The binder covers a patch on a YCII-related domain-containing protein from a Verrucomicrobiota bacterium, made of a helix face, nearby loops and parts of the strands. The binder is a 118-residue nanobody, numbered sequentially rather than by an antibody scheme. Every structure and outcome here is a computational prediction, not a measurement.

Target sequence (possibly one domain of the protein): MYVLRLVPRLYSDSNWTKEDETVLERHFARFQEATKSGQLILAGRTKEPGDKTFGIAIFEAPDETAARAFMQADPAVAGGLMTAELHPFAVALERKNP

Starting nanobody: QVQLVETGGGLVQAGGSLRLSCATSGFNVRISYGGWYRQAPGKERELVASIFAGISIEYADSVKGRFTISRDNAKNTISLEMNSLKPDDTAVYYCNIISYSNLGKQNWGQGTQVTVSS

Computed backbone of the complex, before any changes:
Amino acid sequence: MYVLRLVPRLYSDSNWTKEDETVLERHFARFQEATKSGQLILAGRTKEPGDKTFGIAIFEAPDETAARAFMQADPAVAGGLMTAELHPFAVALERKNP
Amino acid sequence: QVQLVETGGGLVQAGGSLRLSCATSGFNVRISYGGWYRQAPGKERELVASIFAGISIEYADSVKGRFTISRDNAKNTISLEMNSLKPDDTAVYYCNIISYSNLGKQNWGQGTQVTVSS
């Protein structure tokens, strides 16, 4: 699992550049592809203002090195939109079907 | 400040079509969650359709195959094409926008009346 937070310059819509918009679209497209492949189990974001909101990505990786590489390759992280923190994570409960 | 203005409502016969449009200002639809909701008299407001990033599209089961949500990034608009309209679709339709910068605040339009006669 990794936790995502917007960098402070993006707490206002007016500070988003066209490049930032493109990076955000790549970030979402990458998550959508990872969900289709089964690598990404769940991704979401809290419904809060930019200084309080955070996102989560819960995913499978063979080891911590692979998990960190997956997080660091996130377009939003690499493109400077968001900071990320990696947390080892175990699924305790999961519903049978969505 | 953001502003949302719905247009395209009206009276239509069952089986007819309408196109709703949501003109937006003060934010960027490209990075926003956009949606259409409706509220009939005496009922709760319900989600009809939503769009994010141009590829994440959801519909209420009752409108699947009949309604199409879309956005135009150049015009900064979100639209709802409604086909095969039924009397049960009669409601006030609201545009809703949630900026990616502030997911804690929903922004609502004034609504547009859609009335489907039998």

The target's helix presents acidic Glu21 and Glu25 alongside hydrophobic Leu24 and Phe28. Loops supply Leu10 to Asp13, Trp16 and Lys47 to Gly50, and strands add Leu6, Arg45 and Met82. Each variant edits the incumbent, the best design so far, and is compared with it.

## Variant 1: position 31

Q: What does I31T do in CDR1?

A: It is predicted to be strongly deleterious. The binder's Ile31 rests against the target's Trp16, Glu21 and Leu24, whereas the threonine variant yields no reliable model of the complex. A smaller, more polar side chain probably covers this largely hydrophobic spot poorly. Ile31 stays.

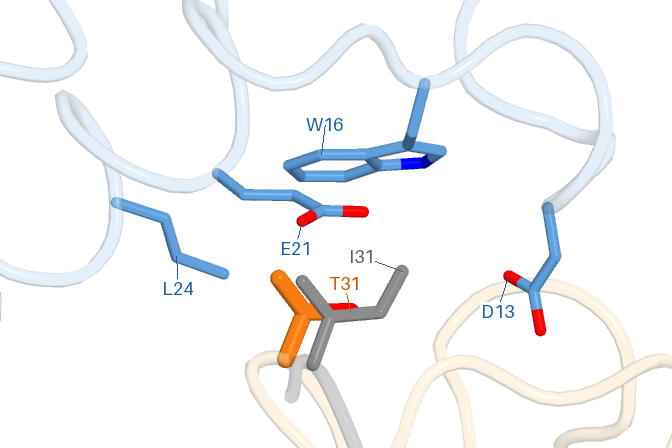
I31T near Trp16, Glu21 and Leu24, with the old side chain gray, the new one orange and target residues blue. In every panel, a dashed line is a polar contact in that particular model; the discussion ignores those that don't recur across predictions.

## Variant 2: position 100

Q: How does Y100E fare in CDR3?

A: The edit is predicted to be highly deleterious. The binder's Tyr100 lies among the target's Leu6, Trp16, Leu24, Arg45 and Met82, and its backbone hydrogen-bonds to Arg45. With glutamate, the binder cannot be placed with confidence. Trading an aromatic ring for a charge in a mostly nonpolar pocket is likely costly, even with an arginine nearby.

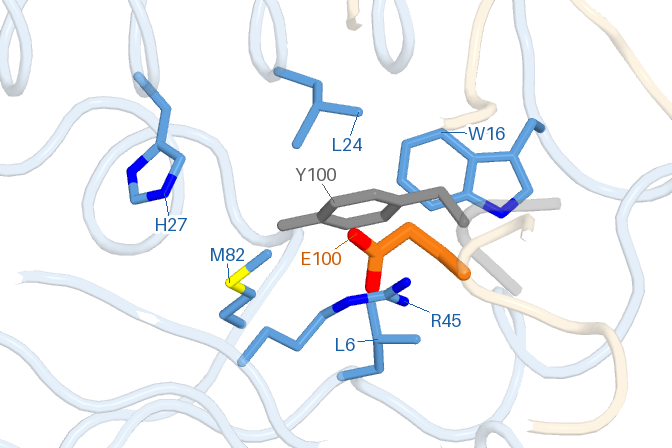
Y100E with the target's Leu6, Trp16, Leu24, Arg45 and Met82.

## Variant 3: position 100

Q: What about Y100N?

A: Asparagine is predicted to be deleterious, though less so than glutamate. Again there is no dependable pose from which to read new contacts. Asparagine is uncharged, but presumably too short and polar to fill the space between the target's Trp16, Leu24 and Met82. The incumbent keeps Tyr100.

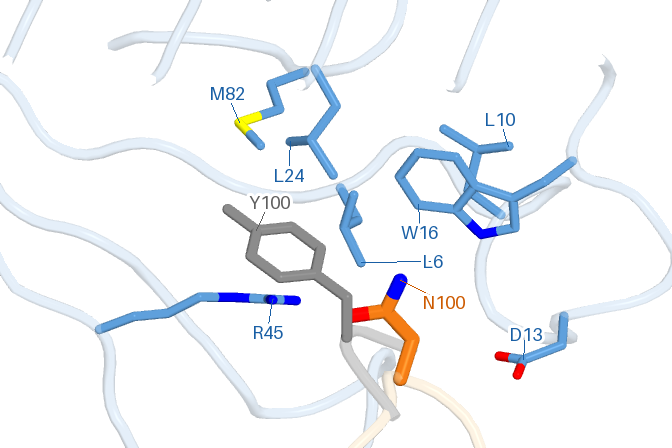
Y100N laid onto the earlier design's pose, with the target's Leu6, Trp16, Leu24, Arg45 and Met82.

## Variant 4: positions 28 and 53

Q: What follows from N28R+A53I, in CDR1 and CDR2?

A: The pair is predicted to be beneficial and becomes the incumbent. The binder's Asn28 only hydrogen-bonds to the target's Glu21. Arg28 forms a salt bridge there, lies against Asp13 and Trp16, and hydrogen-bonds to the Trp16 backbone. The binder's Ala53 touches just the target's Phe28, while Ile53 also reaches Leu24 and Glu25. The binder's Ser101 adds a hydrogen bond to the Asp13 backbone.

A long cation suits the acidic region and a larger hydrophobe suits the helix face, but their contributions cannot be separated.

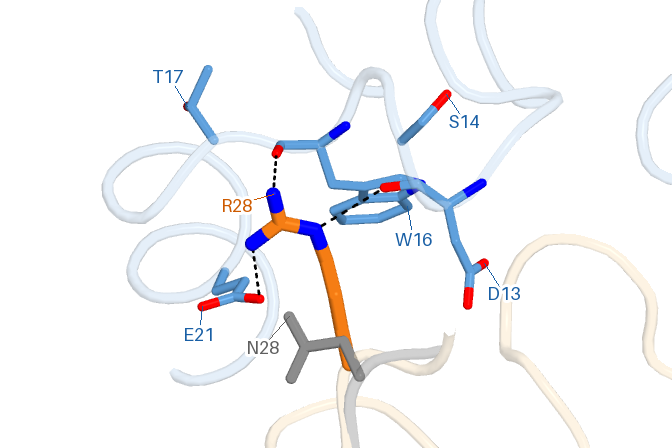
N28R with the target's Asp13, Trp16 and Glu21.

## Variant 5: positions 55 and 99

Q: What happens with I55K+S99D, in CDR2 and CDR3?

A: Together they are predicted to be strongly deleterious, and neither is carried forward. In the incumbent, Ile55 contacts the target's Phe28 and Gln32, and Ser99 hydrogen-bonds to the target's Asp13. The variant has no trustworthy pose. It both removes a hydrophobic side chain and puts an acid where Asp13 could repel it, so this result alone cannot assign blame.

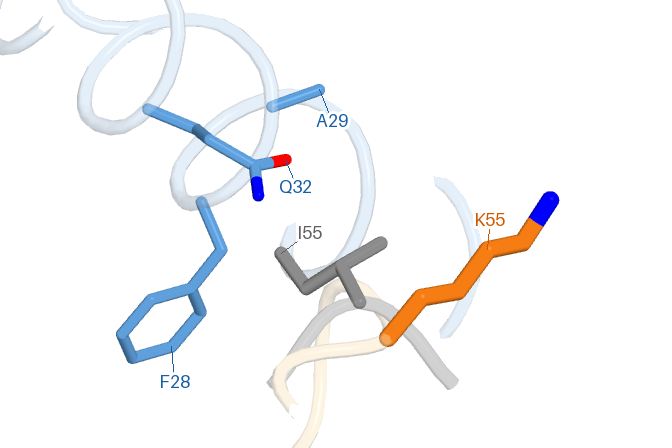
I55K laid onto the earlier design's pose, near the target's Phe28 and Gln32.

## Variant 6: position 100

Q: What is the effect of Y100M in CDR3?

A: The predicted effect is severely deleterious. The binder's Met100 keeps the incumbent tyrosine's contacts with the target's Trp16, Leu24, Phe28 and Arg45, including the backbone hydrogen bond, but misses Met82. Next door, Ser101 loses its hydrogen bond to Trp16. Gains by Ser101 at Tyr11 and by the Arg28 backbone at Asp13 do not compensate. Taken with glutamate and asparagine, this suggests that the pocket needs tyrosine's broad, rigid shape as well as nonpolar character.

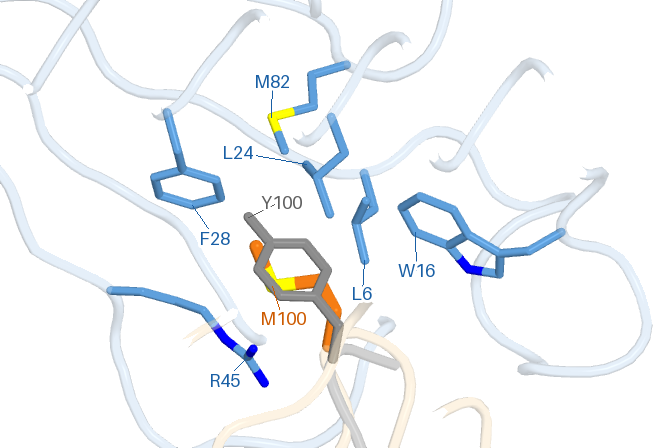
Y100M with the target's Trp16, Leu24, Phe28, Arg45 and Met82.

## Variant 7: position 103

Q: How does L103P fare in CDR3?

A: Proline is predicted to be beneficial, giving a new incumbent. The binder's Leu103 leans on the target's Arg45 and Lys47; Pro103 retains both and adds Glu48 and Thr53. The backbone of the binder's Arg28 also gains a hydrogen bond to Asp13. The compact ring may fit this target loop more closely while stiffening CDR3.

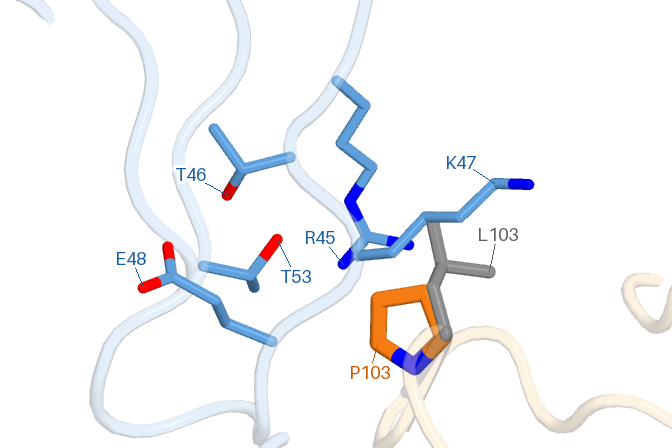
L103P with the target's Arg45, Lys47, Glu48 and Thr53.

## Variant 8: position 55

Q: What does I55K do by itself in CDR2?

A: Alone, it is predicted to be beneficial and joins the incumbent. The binder's Ile55 touches the target's Phe28 and Gln32, yet Lys55 has no lasting partner. Tyr100 also loses contact with the target's Phe28, and Pro103 with Arg45, so the contacts do not explain the gain. Suspicion for variant 5 now falls on S99D, although that edit is not tested alone and the background has changed.

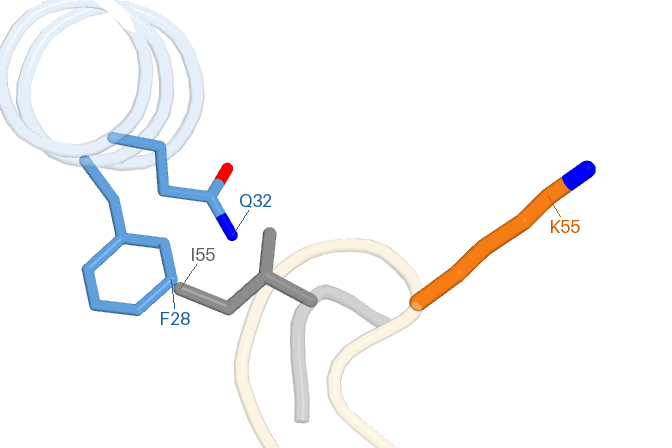
I55K near the target's Phe28 and Gln32.

## Variant 9: position 101

Q: What comes of S101Q in CDR3?

A: Glutamine is predicted to be strongly deleterious. The binder's Ser101 nestles against the target's Tyr11 and Ser12. It hydrogen-bonds to Asp13, Trp16 and the Leu10 backbone, and makes a backbone-to-backbone bond with Gly50. Gln101 is left touching Tyr11 and Asp13, hydrogen-bonded only to the latter. A new salt bridge from the binder's Arg28 to Asp13 does not rescue it. The niche seems too tight for a longer side chain, so Ser101 stays.

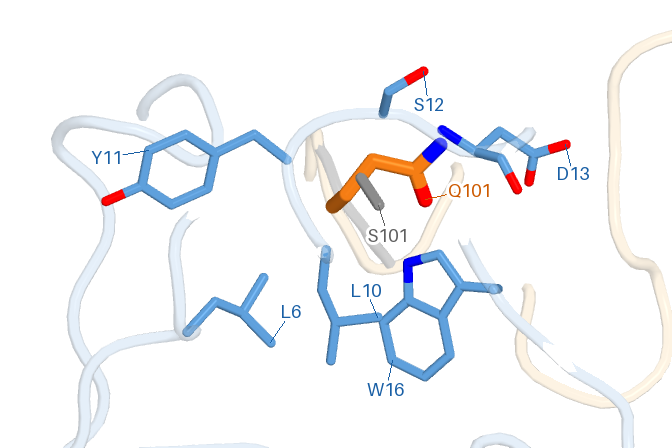
S101Q with the target's Leu10, Tyr11, Ser12, Asp13 and Trp16.

## Variant 10: position 101

Q: And S101K?

A: This is predicted to be highly deleterious too. The binder's Lys101 touches the target's Asp13 and keeps the backbone bond with Gly50, but serine's other hydrogen bonds vanish. Arg28 also loses its packing and its own backbone's bond with Asp13. Although lysine could complement that aspartate, no salt bridge appears; fit apparently matters more than charge here.

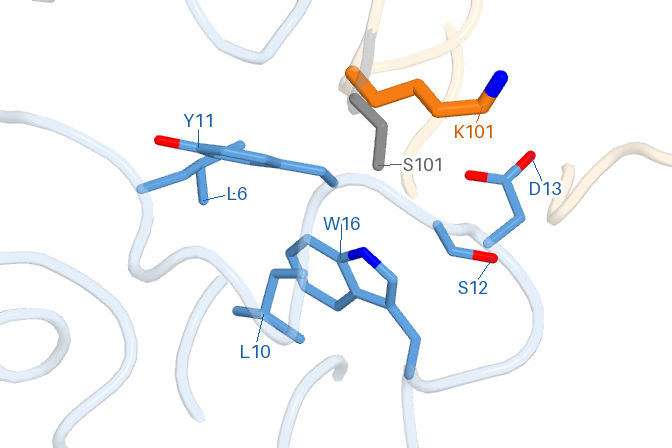
S101K with the target's Leu10, Tyr11, Ser12, Asp13 and Trp16.

## Variant 11: positions 28 and 103

Q: How does R28T+P103L fare, in CDR1 and CDR3?

A: The combination is predicted to be severely deleterious and is dropped. The incumbent's Arg28 spans the target's Asp13, Trp16 and Glu21, while Pro103 meets Lys47, Glu48 and Thr53. No reliable pose emerges for the variant. Threonine lacks arginine's reach and charge, and leucine reverses an earlier gain, so both may contribute.

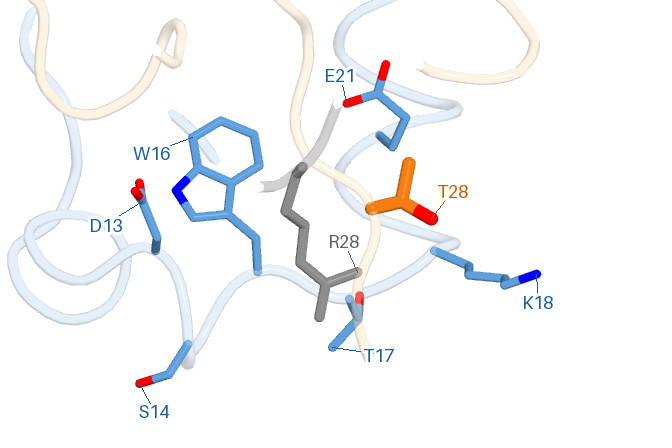
R28T with the target's Asp13, Trp16 and Glu21.

## Variant 12: position 26

Q: What does G26K do in CDR1?

A: A strongly deleterious effect is predicted. The binder's Gly26 only grazes the target's Asp13, and Lys26 makes no persistent contact. Nearby, Arg28 loses its hydrogen bonds and packing with Asp13, although Arg30 gains contact with Trp16, Ser101 with Asp13 and Pro103 with Arg45. Glycine may permit a loop shape that positions Arg28, and it is retained.

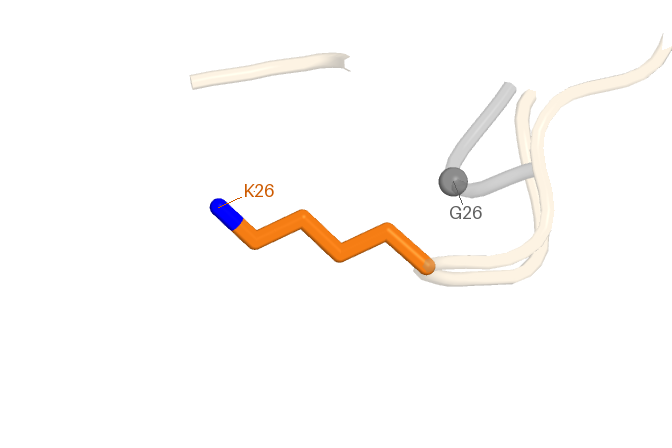
G26K, with no target residue close enough to be drawn.

## Variant 13: position 101

Q: What is the result of S101Y in CDR3?

A: Tyrosine is predicted to be strongly deleterious. The binder's Tyr101 touches only the target's Tyr11 and makes none of serine's hydrogen bonds. The Arg28 backbone also lets go of Asp13, while Pro103 regains Arg45. Polar, charged and aromatic replacements all fare badly, which points to their larger size as the shared problem.

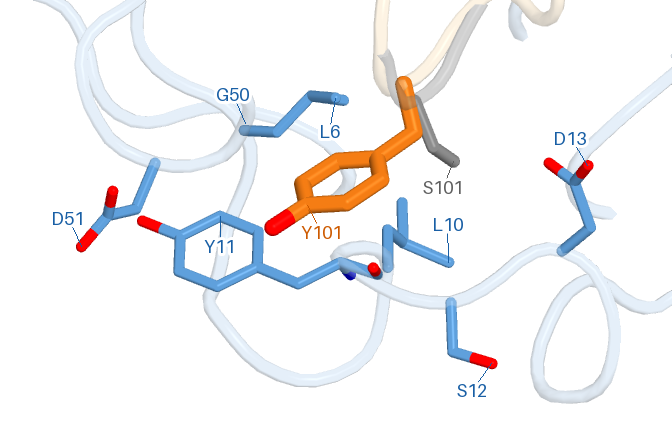
S101Y with the target's Leu10, Tyr11, Ser12, Asp13 and Gly50.

## Variant 14: position 103

Q: How does P103V compare in CDR3?

A: Valine is predicted to be deleterious. The binder's Pro103 lies against the target's Lys47, Glu48 and Thr53; Val103 instead touches Arg45 and Lys47 and forms a backbone-to-backbone hydrogen bond with Glu48. Ser101 adds a bond to the Asp13 backbone. Valine thus resembles the starting leucine, and proline's rigidity or reach to Thr53 may outweigh a backbone bond it cannot donate. Pro103 remains.

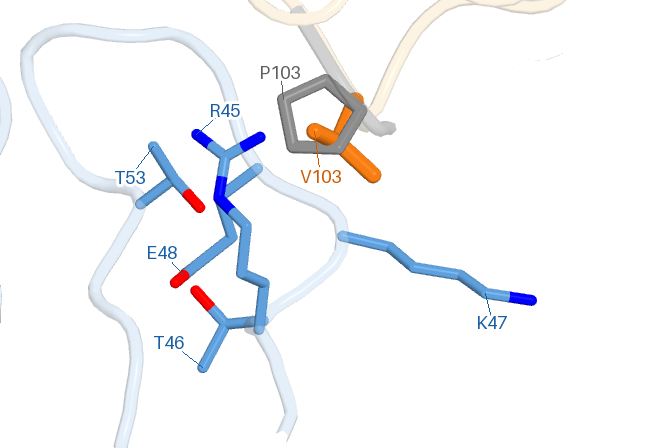
P103V with the target's Arg45, Lys47, Glu48 and Thr53.

## Variant 15: position 27

Q: What happens with F27N in CDR1?

A: It is predicted to be highly deleterious. The binder's Phe27 merely brushes the target's Asp13, and Asn27 has no consistent contact. As with G26K, Arg28 loses its hold on Asp13, and gains by Ser101 at the Asp13 backbone and Pro103 at Arg45 do not make up for it. Phe27, which stays, probably supports CDR1 from within the nanobody.

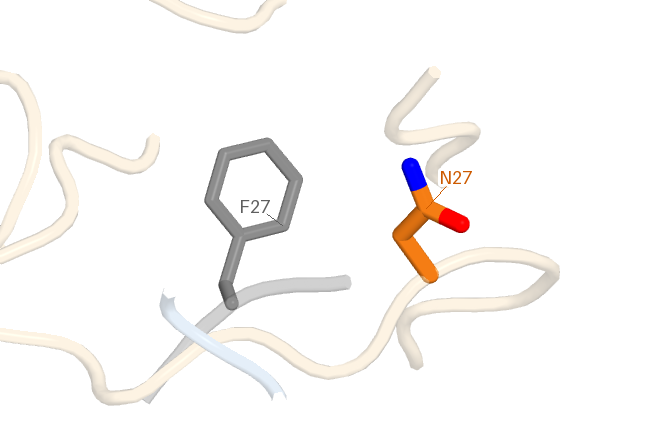
F27N with the old binder laid onto the new pose and no target residue close enough to be drawn.

## Variant 16: position 30

Q: How does R30G fare in CDR1?

A: The prediction for glycine is deleterious. The binder's Arg30 lies along the target's Glu21 and Glu25, forming salt bridges with both and hydrogen bonds to Thr22 and the Lys18 backbone. Gly30 scarcely reaches Glu21. Arg28 gains contact with Thr17 but loses its bond to the Asp13 backbone, while Ser101 gains one there. Losing the cation that matches this acidic helix is the likely cost.

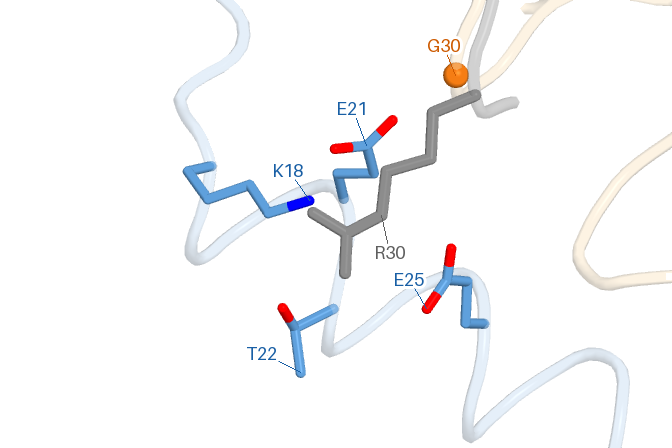
R30G with the target's Lys18, Glu21, Thr22 and Glu25.

## Variant 17: position 30

Q: What about R30H?

A: Histidine is likewise predicted to be deleterious. The binder's His30 touches and hydrogen-bonds to the target's Glu25 but forms no salt bridge, and it misses Lys18, Glu21 and Thr22. Shorter and usually uncharged, it seems unable to span the helix as arginine does. Arg30 is kept.

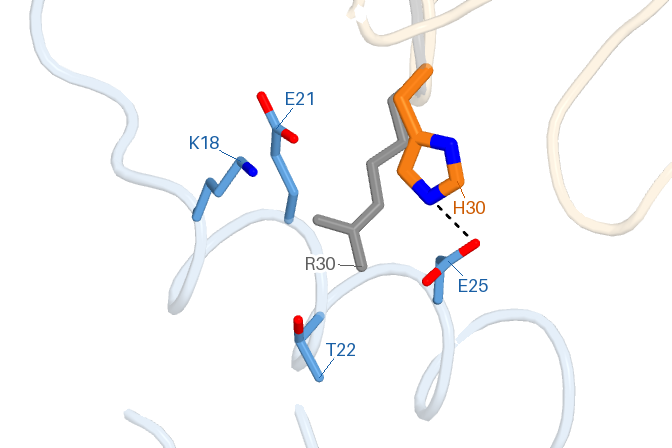
R30H with the target's Lys18, Glu21, Thr22 and Glu25.

## Variant 18: positions 30 and 105

Q: What does R30K+K105E do, in CDR1 and CDR3?

A: These edits together are predicted to be strongly deleterious, and neither is adopted. The binder's Lys30 still touches the target's Glu21 and Glu25, but salt-bridges only to Glu25 and lacks arginine's bonds to Lys18 and Thr22. Neither Lys105 nor Glu105 contacts the target steadily. Asn102 gains a hydrogen bond to the Gly50 backbone, and the Arg28 backbone loses its bond to Asp13. Since even glycine at position 30 costs less, the charge reversal at 105 may contribute, but neither edit is isolated.

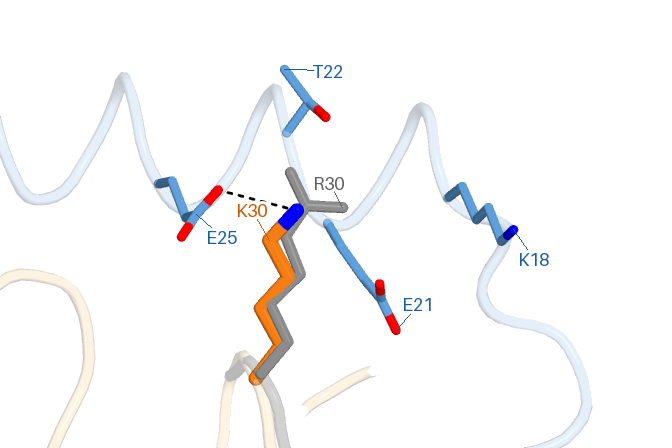
R30K with the target's Lys18, Glu21, Thr22 and Glu25.

## The resulting design

The best design overall is variant 8, carrying N28R+A53I+I55K+L103P. It is predicted to be a large improvement on the start, with a confidently modelled interface.

Final nanobody: QVQLVETGGGLVQAGGSLRLSCATSGFRVRISYGGWYRQAPGKERELVASIFIGKSIEYADSVKGRFTISRDNAKNTISLEMNSLKPDDTAVYYCNIISYSNPGKQNWGQGTQVTVSS

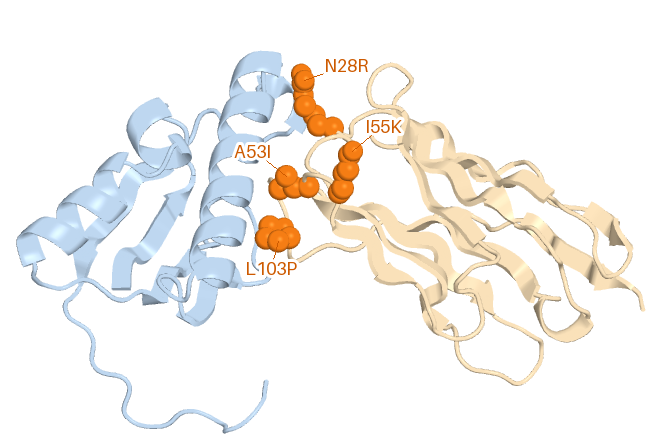
The whole final complex, with the target pale blue, the binder pale orange and side chains that differ from the start as orange spheres.

## What this target wants

In CDR3, the predictions favor tyrosine at binder position 100 to fill the pocket formed by the target's Leu6, Trp16, Leu24, Arg45 and Met82. They favor a small hydrogen-bonding serine at 101 beside the Leu10 to Asp13 loop, and proline at 103 against Lys47, Glu48 and Thr53.

Toward the target's acidic Asp13, Glu21 and Glu25, they favor arginines at binder positions 28 and 30. Hydrophobic Ile31, Phe52 and Ile53 cover the target's Trp16, Leu24 and Phe28, although Arg28 and Ile53 are only introduced together and Phe52 is never varied. Lysine is preferred to isoleucine at 55 without a lasting contact.

The predictions argue against smaller or more polar residues at 31 and 100, larger ones at 101, shorter ones at 30 and, tentatively, acids at 99 and 105. They also favor keeping the binder's Gly26 and Phe27, which hardly meet the target but appear to hold Arg28 in place.